Researcher: What is the target, and where does the binder sit?

Modeller: It is a DUF4154 domain-containing protein from an Alphaproteobacteria bacterium. The site includes helical residues K35, R42 and F46, the region around V156, and the stretch from D173 to I180. All structures and binding effects here are computed predictions, not measurements.

Researcher: The target sequence is MTKKPIGTRWRAALLAMPVLLATFPLAAQAEVTQKDFQVIARALSFVQNGPKGTVDIAIVHDPGNAASMADAQAAQNVLAGGFKAGALTLNPVMVPVSDLGKVAGTGAIFVTTGTDAHHGAIQGASQSNGLVTITDDRGCVNSGKCAMFVASSPKVEIIVNGSAASALNITFDSAFRMMITEL

The starting 63-residue minibinder is SEEEQRRKDERYLARLRRALERRDVERFLDILEEVKGEYKAPEFNAFVALMFRRLGPLKRRVL

Predicted starting complex, target first:
């Protein structure tokens, strides 16, 4: 009467692990909009010593990242032919992360989503050229690699990282600060 | 006059308050530019300080 317990049922039960598939909706399709650039242009006009008139804005993106390319294409589509907003006209300059030297001579940098692996290099390029970094990538601003985050949906949100802006010698008009979150 | 200036301040503050409640950034900045265009620099600086005192609590709830 020393038979092993019936382990077959117990082994089968121990192998029945629940499949925990995270069905988190992807944040894909968070593409920059016309409304976002209306806000960005107005914000740029409140930068002390900021760009004036017609401004080339470098659209920094990673061609190897699908979300980044989609965001870059959206930016190009919004800004094509010159985008007038407030006191500025914005013209896109497409800049892949493999060629960040192309930000030189532009008036500002827009950093797309999907560039996380390159944020250090982008920060370096922005600092070397004294260019404000504006992004729809909240992580870039939260990490201090970008100076300003803009979202216009579901509500307008503007976040400025004070340390990042200070490192770029960027100061905003005090009245503008009523509408922003400062980190 | 002081009374006239106070009335202008209150009208602008009411418009700025509504724009802030709606999170209407462009409208808010449009109103600020109207104030800046109408006011001399000392009055504008005083108005910005008043705006932060009066609307600061609302900003914290909205933003």
């Amino acid at each position: 009467m020393t038979k092993k317990p019936i382990g077959t049922r117990w082994r089968a039960a121990l192998l029945a692990m629940p499949v925990l598939l995270a069905t988190f909706p992807l944040a894909a399709q968070a593409e920059v909009t016309q409304k976002d650039f209306q806000v960005i242009a107005r914000a740029l006009s409140f930068v002390q010593n900021g760009p004036k008139g017609t401004v080339d804005i470098a659209i920094v993106h990673d061609p190897g990242n699908a979300a980044s390319m989609a965001d870059a294409q959206a930016a190009q589509n919004v800004l094509a032919g010159g985008f007038k907003a407030g006191a500025l006209t914005l013209n896109p300059v497409m800049v892949p992360v493999s060629d960040l030297g192309k930000v030189a001579g532009t008036g500002a940098i827009f950093v797309t989503t999907g560039t996380d692996a390159h944020h250090g290099a982008i920060q370096g390029a922005s600092q070397s050229n004294g260019l404000v970094t504006i992004t729809d990538d909240r992580g870039c601003v939260n990490s201090g690699k970008c100076a300003m985050f803009v979202a216009s949906s579901p509500k307008v949100e503007i976040i400025v990282n004070g340390s990042a802006a200070s490192a770029l010698n960027i100061t905003f008009d005090s009245a503008f600060r009523m509408m922003i979150t400062e980190l | 006059s002081e009374e006239e200036q106070r009335r202008k301040d209150e009208r602008y503050l009411a418009r700025l308050r509504r724009a802030l409640e709606r999170r209407d950034v462009e409208r808010f900045l449009d109103i600020l530019e109207e104030v800046k265009g109408e006011y001399k620099a000392p009055e504008f600086n005083a108005f910005v300080a008043l705006m932060f005192r009066r609307l600061g609590p609302l900003k914290r709830r909205v933003l």

Take V to L at binder position 25 and E to R at 26, in helix 2. V25 packs against target V156 and M179, and E26 has a backbone hydrogen bond with target R42. Does this variant gain or lose affinity?

Modeller: It is predicted to lose affinity. No reliable pose emerges, so the new contacts are unknown. Arginine may be repelled by target K35 and R42, or leucine may fit poorly.

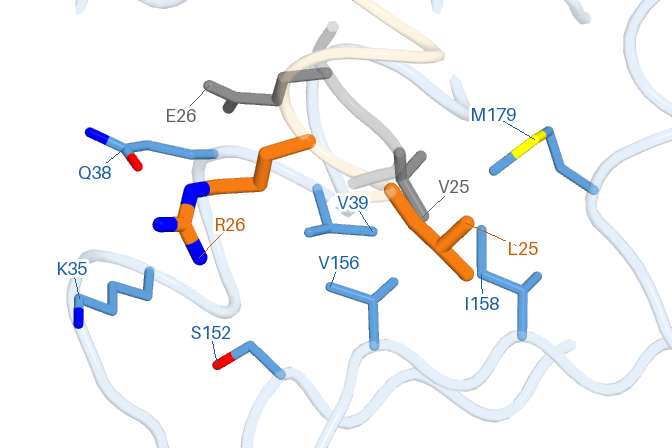
Substitutions at binder positions 25 and 26 near target K35, V156 and M179, with old side chains gray, new ones orange and target residues blue. Only one of the repeated predictions is pictured each time, with dashes for its possible hydrogen bonds; the discussion ignores those that don't recur across predictions.

Researcher: Suppose we introduce R to L at position 23 and E to K at 26. R23, in a loop, only grazes target K155. What happens to binding?

Modeller: Predicted binding decreases, again without a trustworthy pose. Both variants put a positive charge at 26, which suggests repulsion, though neither isolates it.

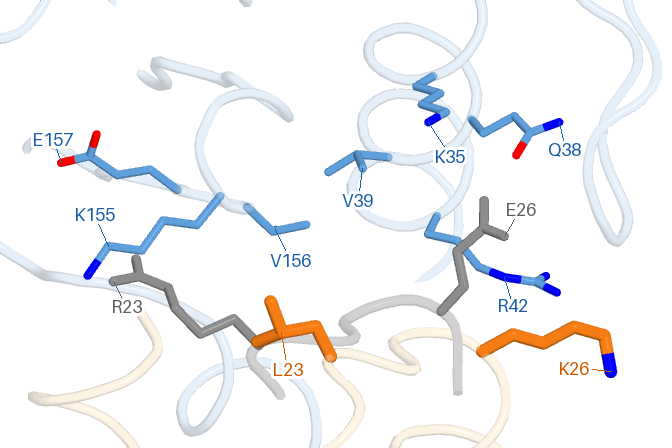
R to L at 23 and E to K at 26, near target K35, R42 and K155.

Researcher: Does V to P at position 25 alone, beside target V156 and M179, bind worse?

Modeller: Yes, it is predicted to bind worse. P25 keeps V156 but loses M179, as does binder L20. Proline probably covers this hydrophobic patch less well.

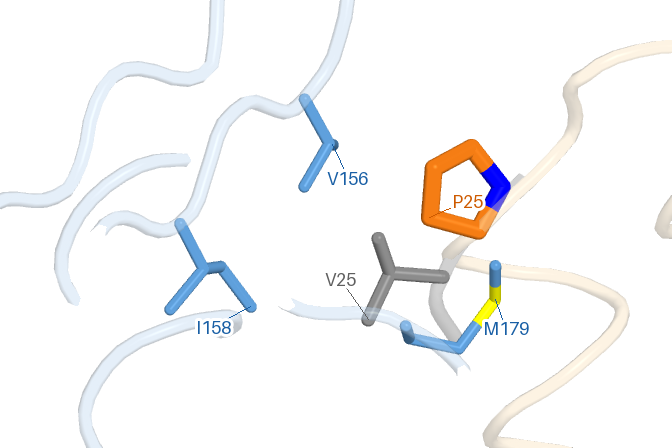
V to P at 25, with target V156, I158 and M179.

Researcher: Binder M51, in helix 3, rests on target A175 and M178. Does M to T at position 51 gain or lose affinity?

Modeller: Neither, by the prediction. T51 makes no lasting contact and binder L55 leaves M178, while binder L32 and E33 reach target F46, perhaps compensating.

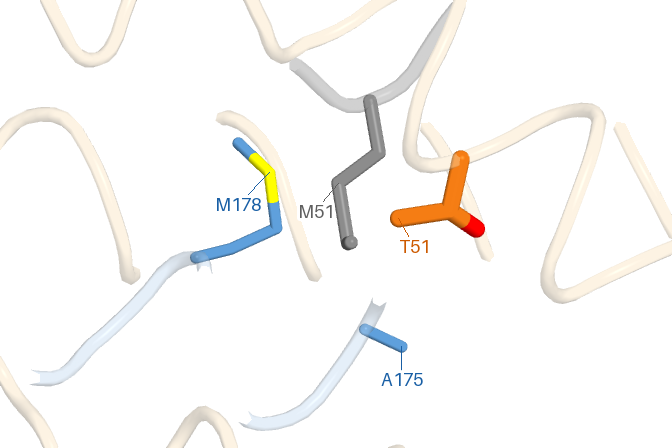
M to T at 51, with target A175 and M178.

Researcher: What happens with R to W at position 23 and G to P at 56? R23 brushes target K155, and G56, in helix 3, brushes M178.

Modeller: Computed binding stays put. W23 lies against M179, P56 has no stable contact, and binder K59 loses its hold on target R177 and M178. Gains and losses may cancel.

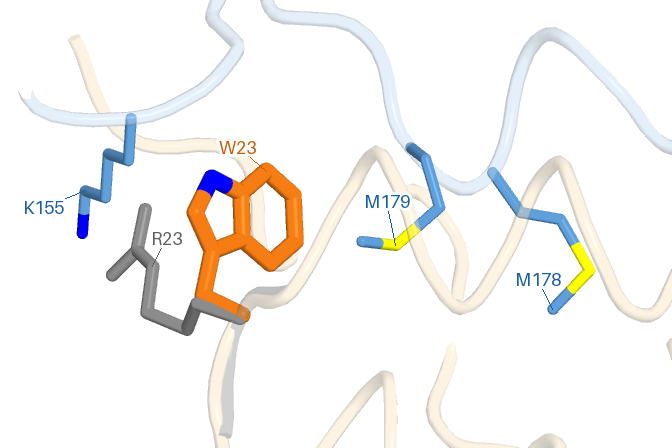
R to W at 23, with the old binder laid onto the new pose, near target K155, M178 and M179.

Researcher: In helix 2, F28 touches target M178 and M179, and L29 touches R42, F46 and F176. Is F to Y at position 28 with L to Q at 29 worse?

Modeller: Yes, worse in the prediction. Y28 adds a hydrogen bond to the M178 backbone, and Q29 bonds to R42 but leaves F46 and F176. The polar bonds probably don't repay the lost hydrophobic packing.

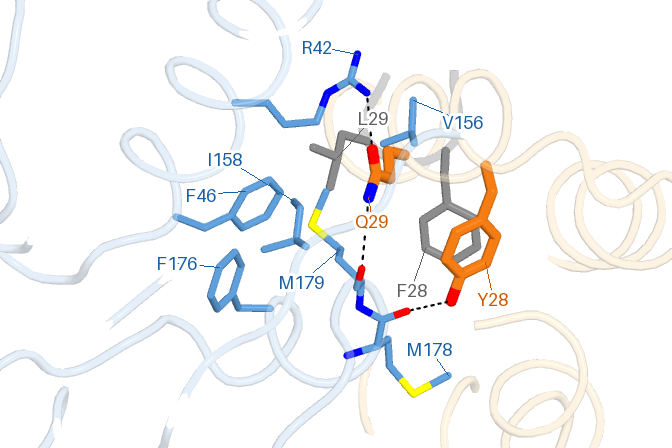
F to Y at 28 and L to Q at 29, with target R42, F46, F176 and M178.

Researcher: Binder D30 forms a salt bridge with target R42. Does D to Y at position 30, with V to M at 25, gain or lose affinity?

Modeller: Predicted affinity falls. M25 keeps the valine's partners, but Y30 merely leans on R42, and binder L20 and L55 lose their methionine contacts. The missing charge pair or the longer residue at 25 could be responsible.

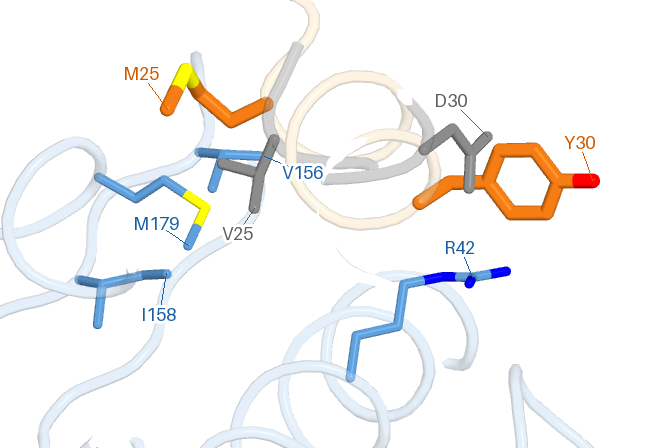
V to M at 25 and D to Y at 30, with target R42, V156 and M179.

Researcher: Consider L to A at position 32 and F to Q at 52. L32 contacts target A175, and F52, in helix 3, covers S174, R177 and M178. What does binding do?

Modeller: It is expected to hold steady. Both new residues only skim the target, so the contacts don't explain this tolerance.

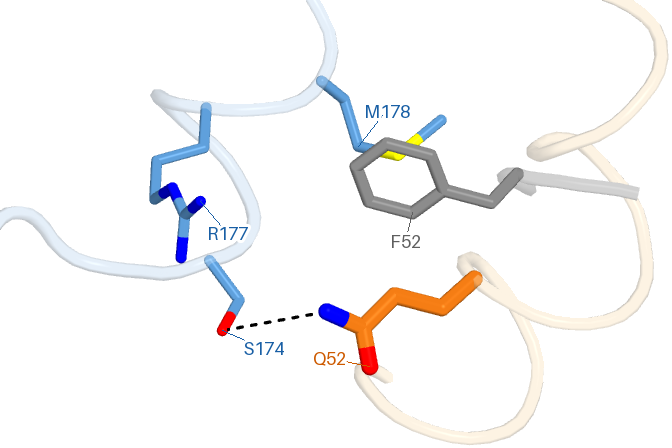
F to Q at 52, with target S174, R177 and M178.

Researcher: Is F to W at position 52 with K to R at 59 worse? K59, also in helix 3, bonds to the backbone of target R177 and I180 and touches M178.

Modeller: No, it is predicted to bind far better, and becomes the parent sequence. W52 still covers R177 and M178 and hydrogen-bonds to both the side chain and backbone of S174. R59 adds a bond to the M178 backbone. The indole NH and arginine's branched tip probably supply donors without sacrificing packing, though their shares can't be separated.

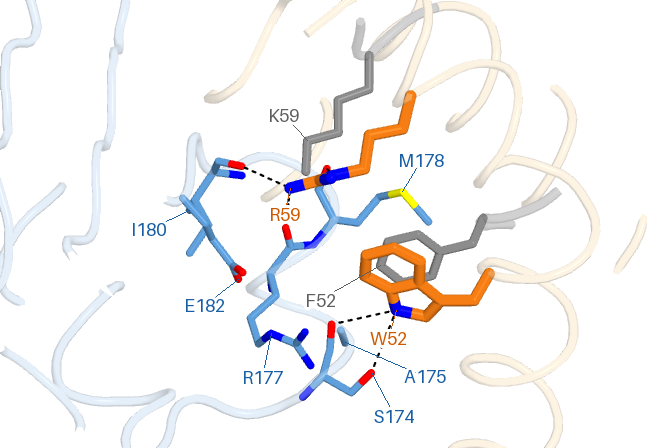
F to W at 52 and K to R at 59, with target S174, R177, M178 and I180.

Researcher: Binder K36, in helix 2, has a salt bridge with target D173. Does K to I at position 36 gain or lose affinity?

Modeller: It gains predicted affinity and is carried forward. I36 packs against target F46, and binder V25 now reaches I158. Covering an aromatic ring is plausibly worth more than a charge pair that water competes for.

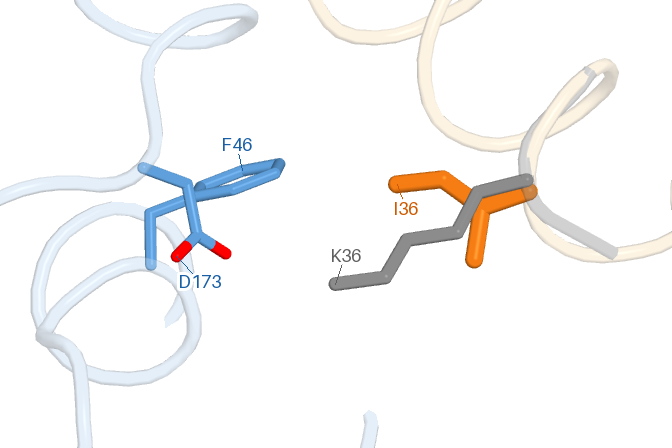
K to I at 36, with target F46 and D173.

Researcher: What happens with F to Y at position 44? This helix 3 residue hardly reaches target A175.

Modeller: Modelled binding increases, making this the parent sequence. Y44 hydrogen-bonds to target D173, and binder L32 gains F176. The hydroxyl likely gives D173 a partner again after the removal of K36.

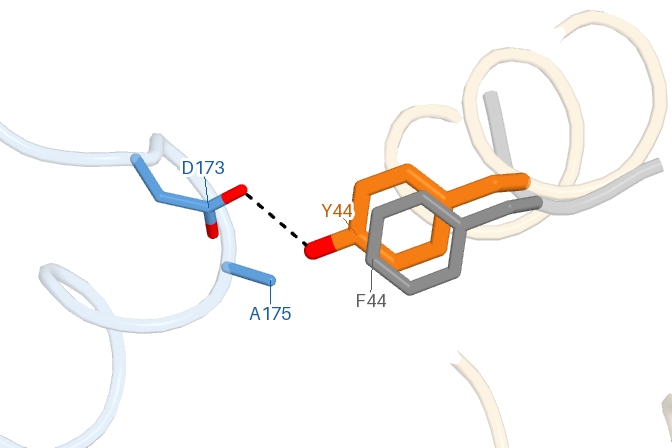
F to Y at 44, with target D173 and A175.

Researcher: Binder V48 sits on target S174 and A175, and W52 bonds to S174. Is V to I at position 48 with W to F at 52 worse?

Modeller: Yes, far worse by the prediction. I48 keeps only A175, and F52 loses the S174 hydrogen bonds and the R177 contact. That points toward the indole, though the bulkier isoleucine may contribute.

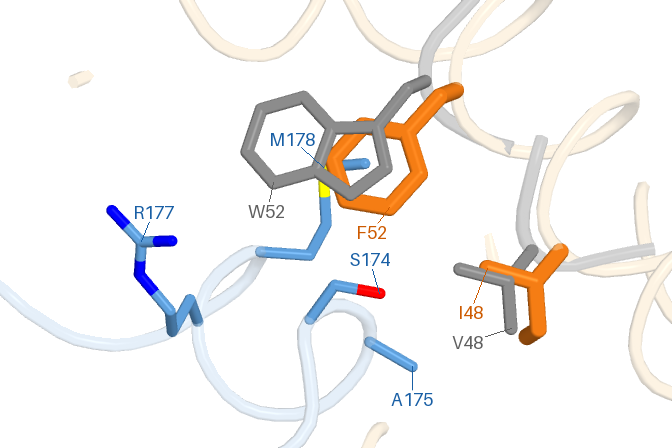
V to I at 48 and W to F at 52, with target S174, A175 and R177.

Researcher: In the parent sequence, E26 pairs with target K35 and touches V156. Does E to V at position 26 gain or lose affinity?

Modeller: Neither is predicted, so the parent sequence stays. V26 keeps only V156, suggesting the salt bridge is dispensable.

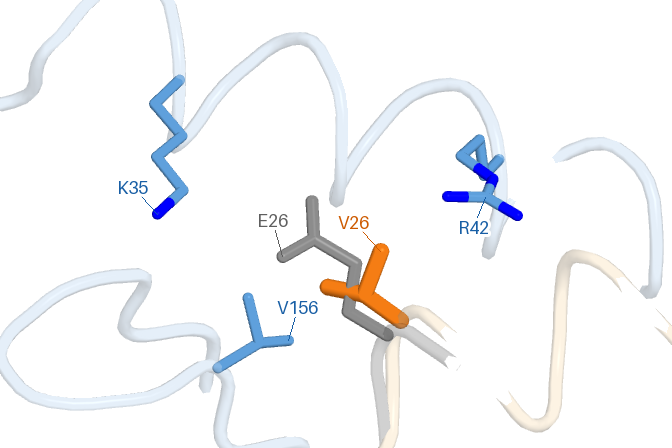
E to V at 26, with target K35, R42 and V156.

Researcher: Suppose it is E to W at position 26, with R to L at 59, where arginine bonds to the target backbone. What happens?

Modeller: Predicted binding decreases. W26 spreads across target Q38, V39, R42 and V156, but L59 keeps only its packing on M178. Losing the backbone bonds may outweigh the added surface, or the tryptophan may crowd its neighbours.

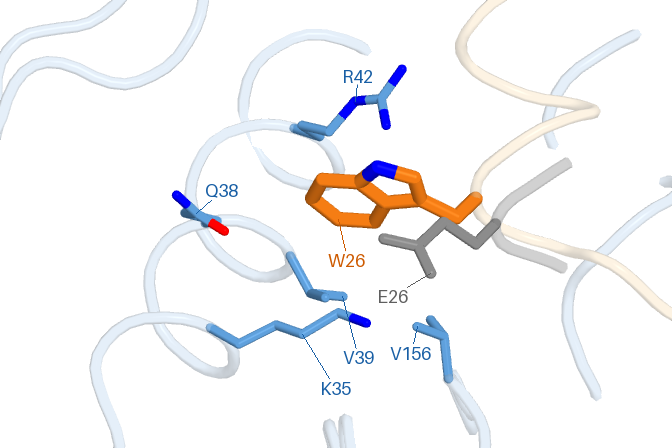
E to W at 26, with target K35, Q38, V39, R42 and V156.

Researcher: Does R to Y at position 59 alone, facing target R177, M178 and I180, bind worse?

Modeller: Yes, computed binding is worse. Like leucine, Y59 touches M178 without any backbone hydrogen bonds, which supports the idea that they matter.

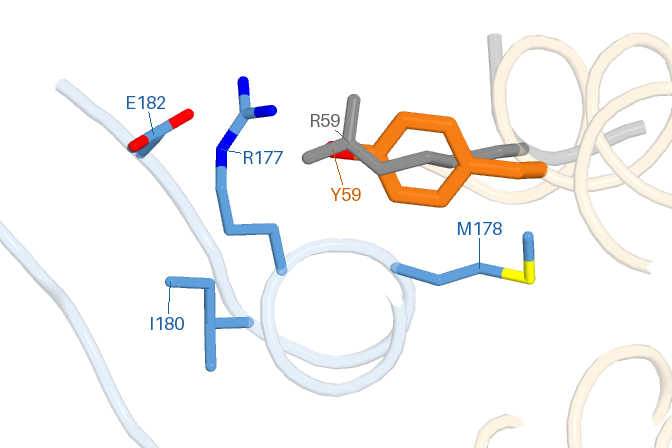
R to Y at 59, with target R177, M178 and I180.

Researcher: The binder's terminal L63 rests on target M179. Does L to I at position 63 gain or lose affinity?

Modeller: Predicted affinity is about unchanged. I63 keeps that contact, so either hydrophobic shape seems to serve.

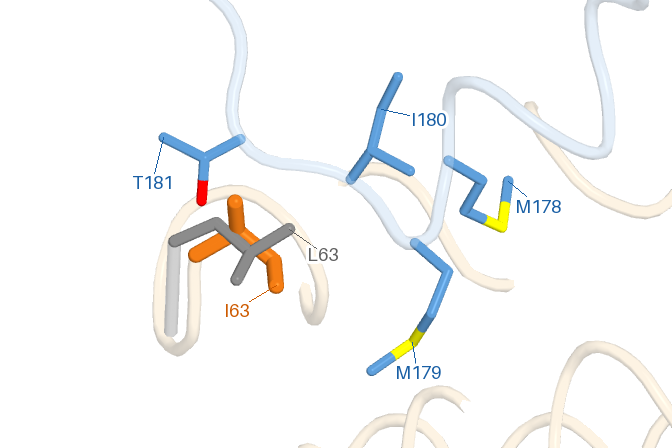
L to I at 63, with target M178, M179 and I180.

Researcher: Which design is best overall?

Modeller: The one carrying F to W at 52, K to R at 59, K to I at 36 and F to Y at 44. It has a confidently modelled interface and is predicted to bind far better than the start.

Its sequence is SEEEQRRKDERYLARLRRALERRDVERFLDILEEVIGEYKAPEYNAFVALMWRRLGPLRRRVL

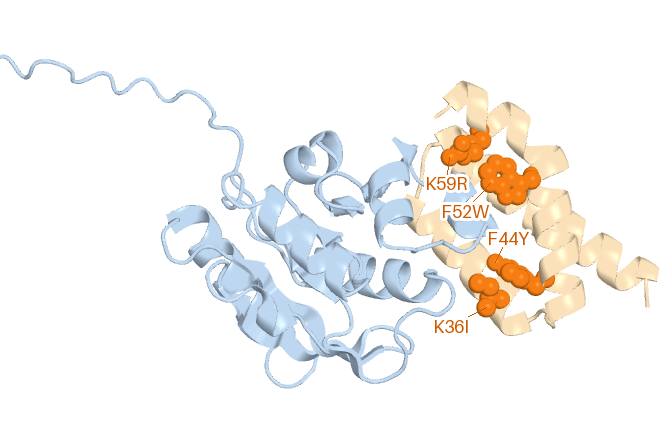
The final complex, with the target pale blue, the binder pale orange and side chains that differ from the start as orange spheres.

Researcher: What does this target want from a binder?

Modeller: The predictions favor hydrophobic packing edged by well-placed hydrogen bonds. Binder V25, F28, L29 and I36 cover target V156, M178, M179, F176 and F46. Tryptophan at 52 bonds to target S174, arginine at 59 to the backbone of R177, M178 and I180, and tyrosine at 44 to D173. Acidic residues at 30 and 33 pair with target R42, while 51 and 63 tolerate the substitutions tried.

They argue against replacing V25 or removing the donors at 59. On evidence from paired substitutions only, they also disfavor a positive charge at 26, a polar residue at 29, losing the acid at 30 and returning to phenylalanine at 52.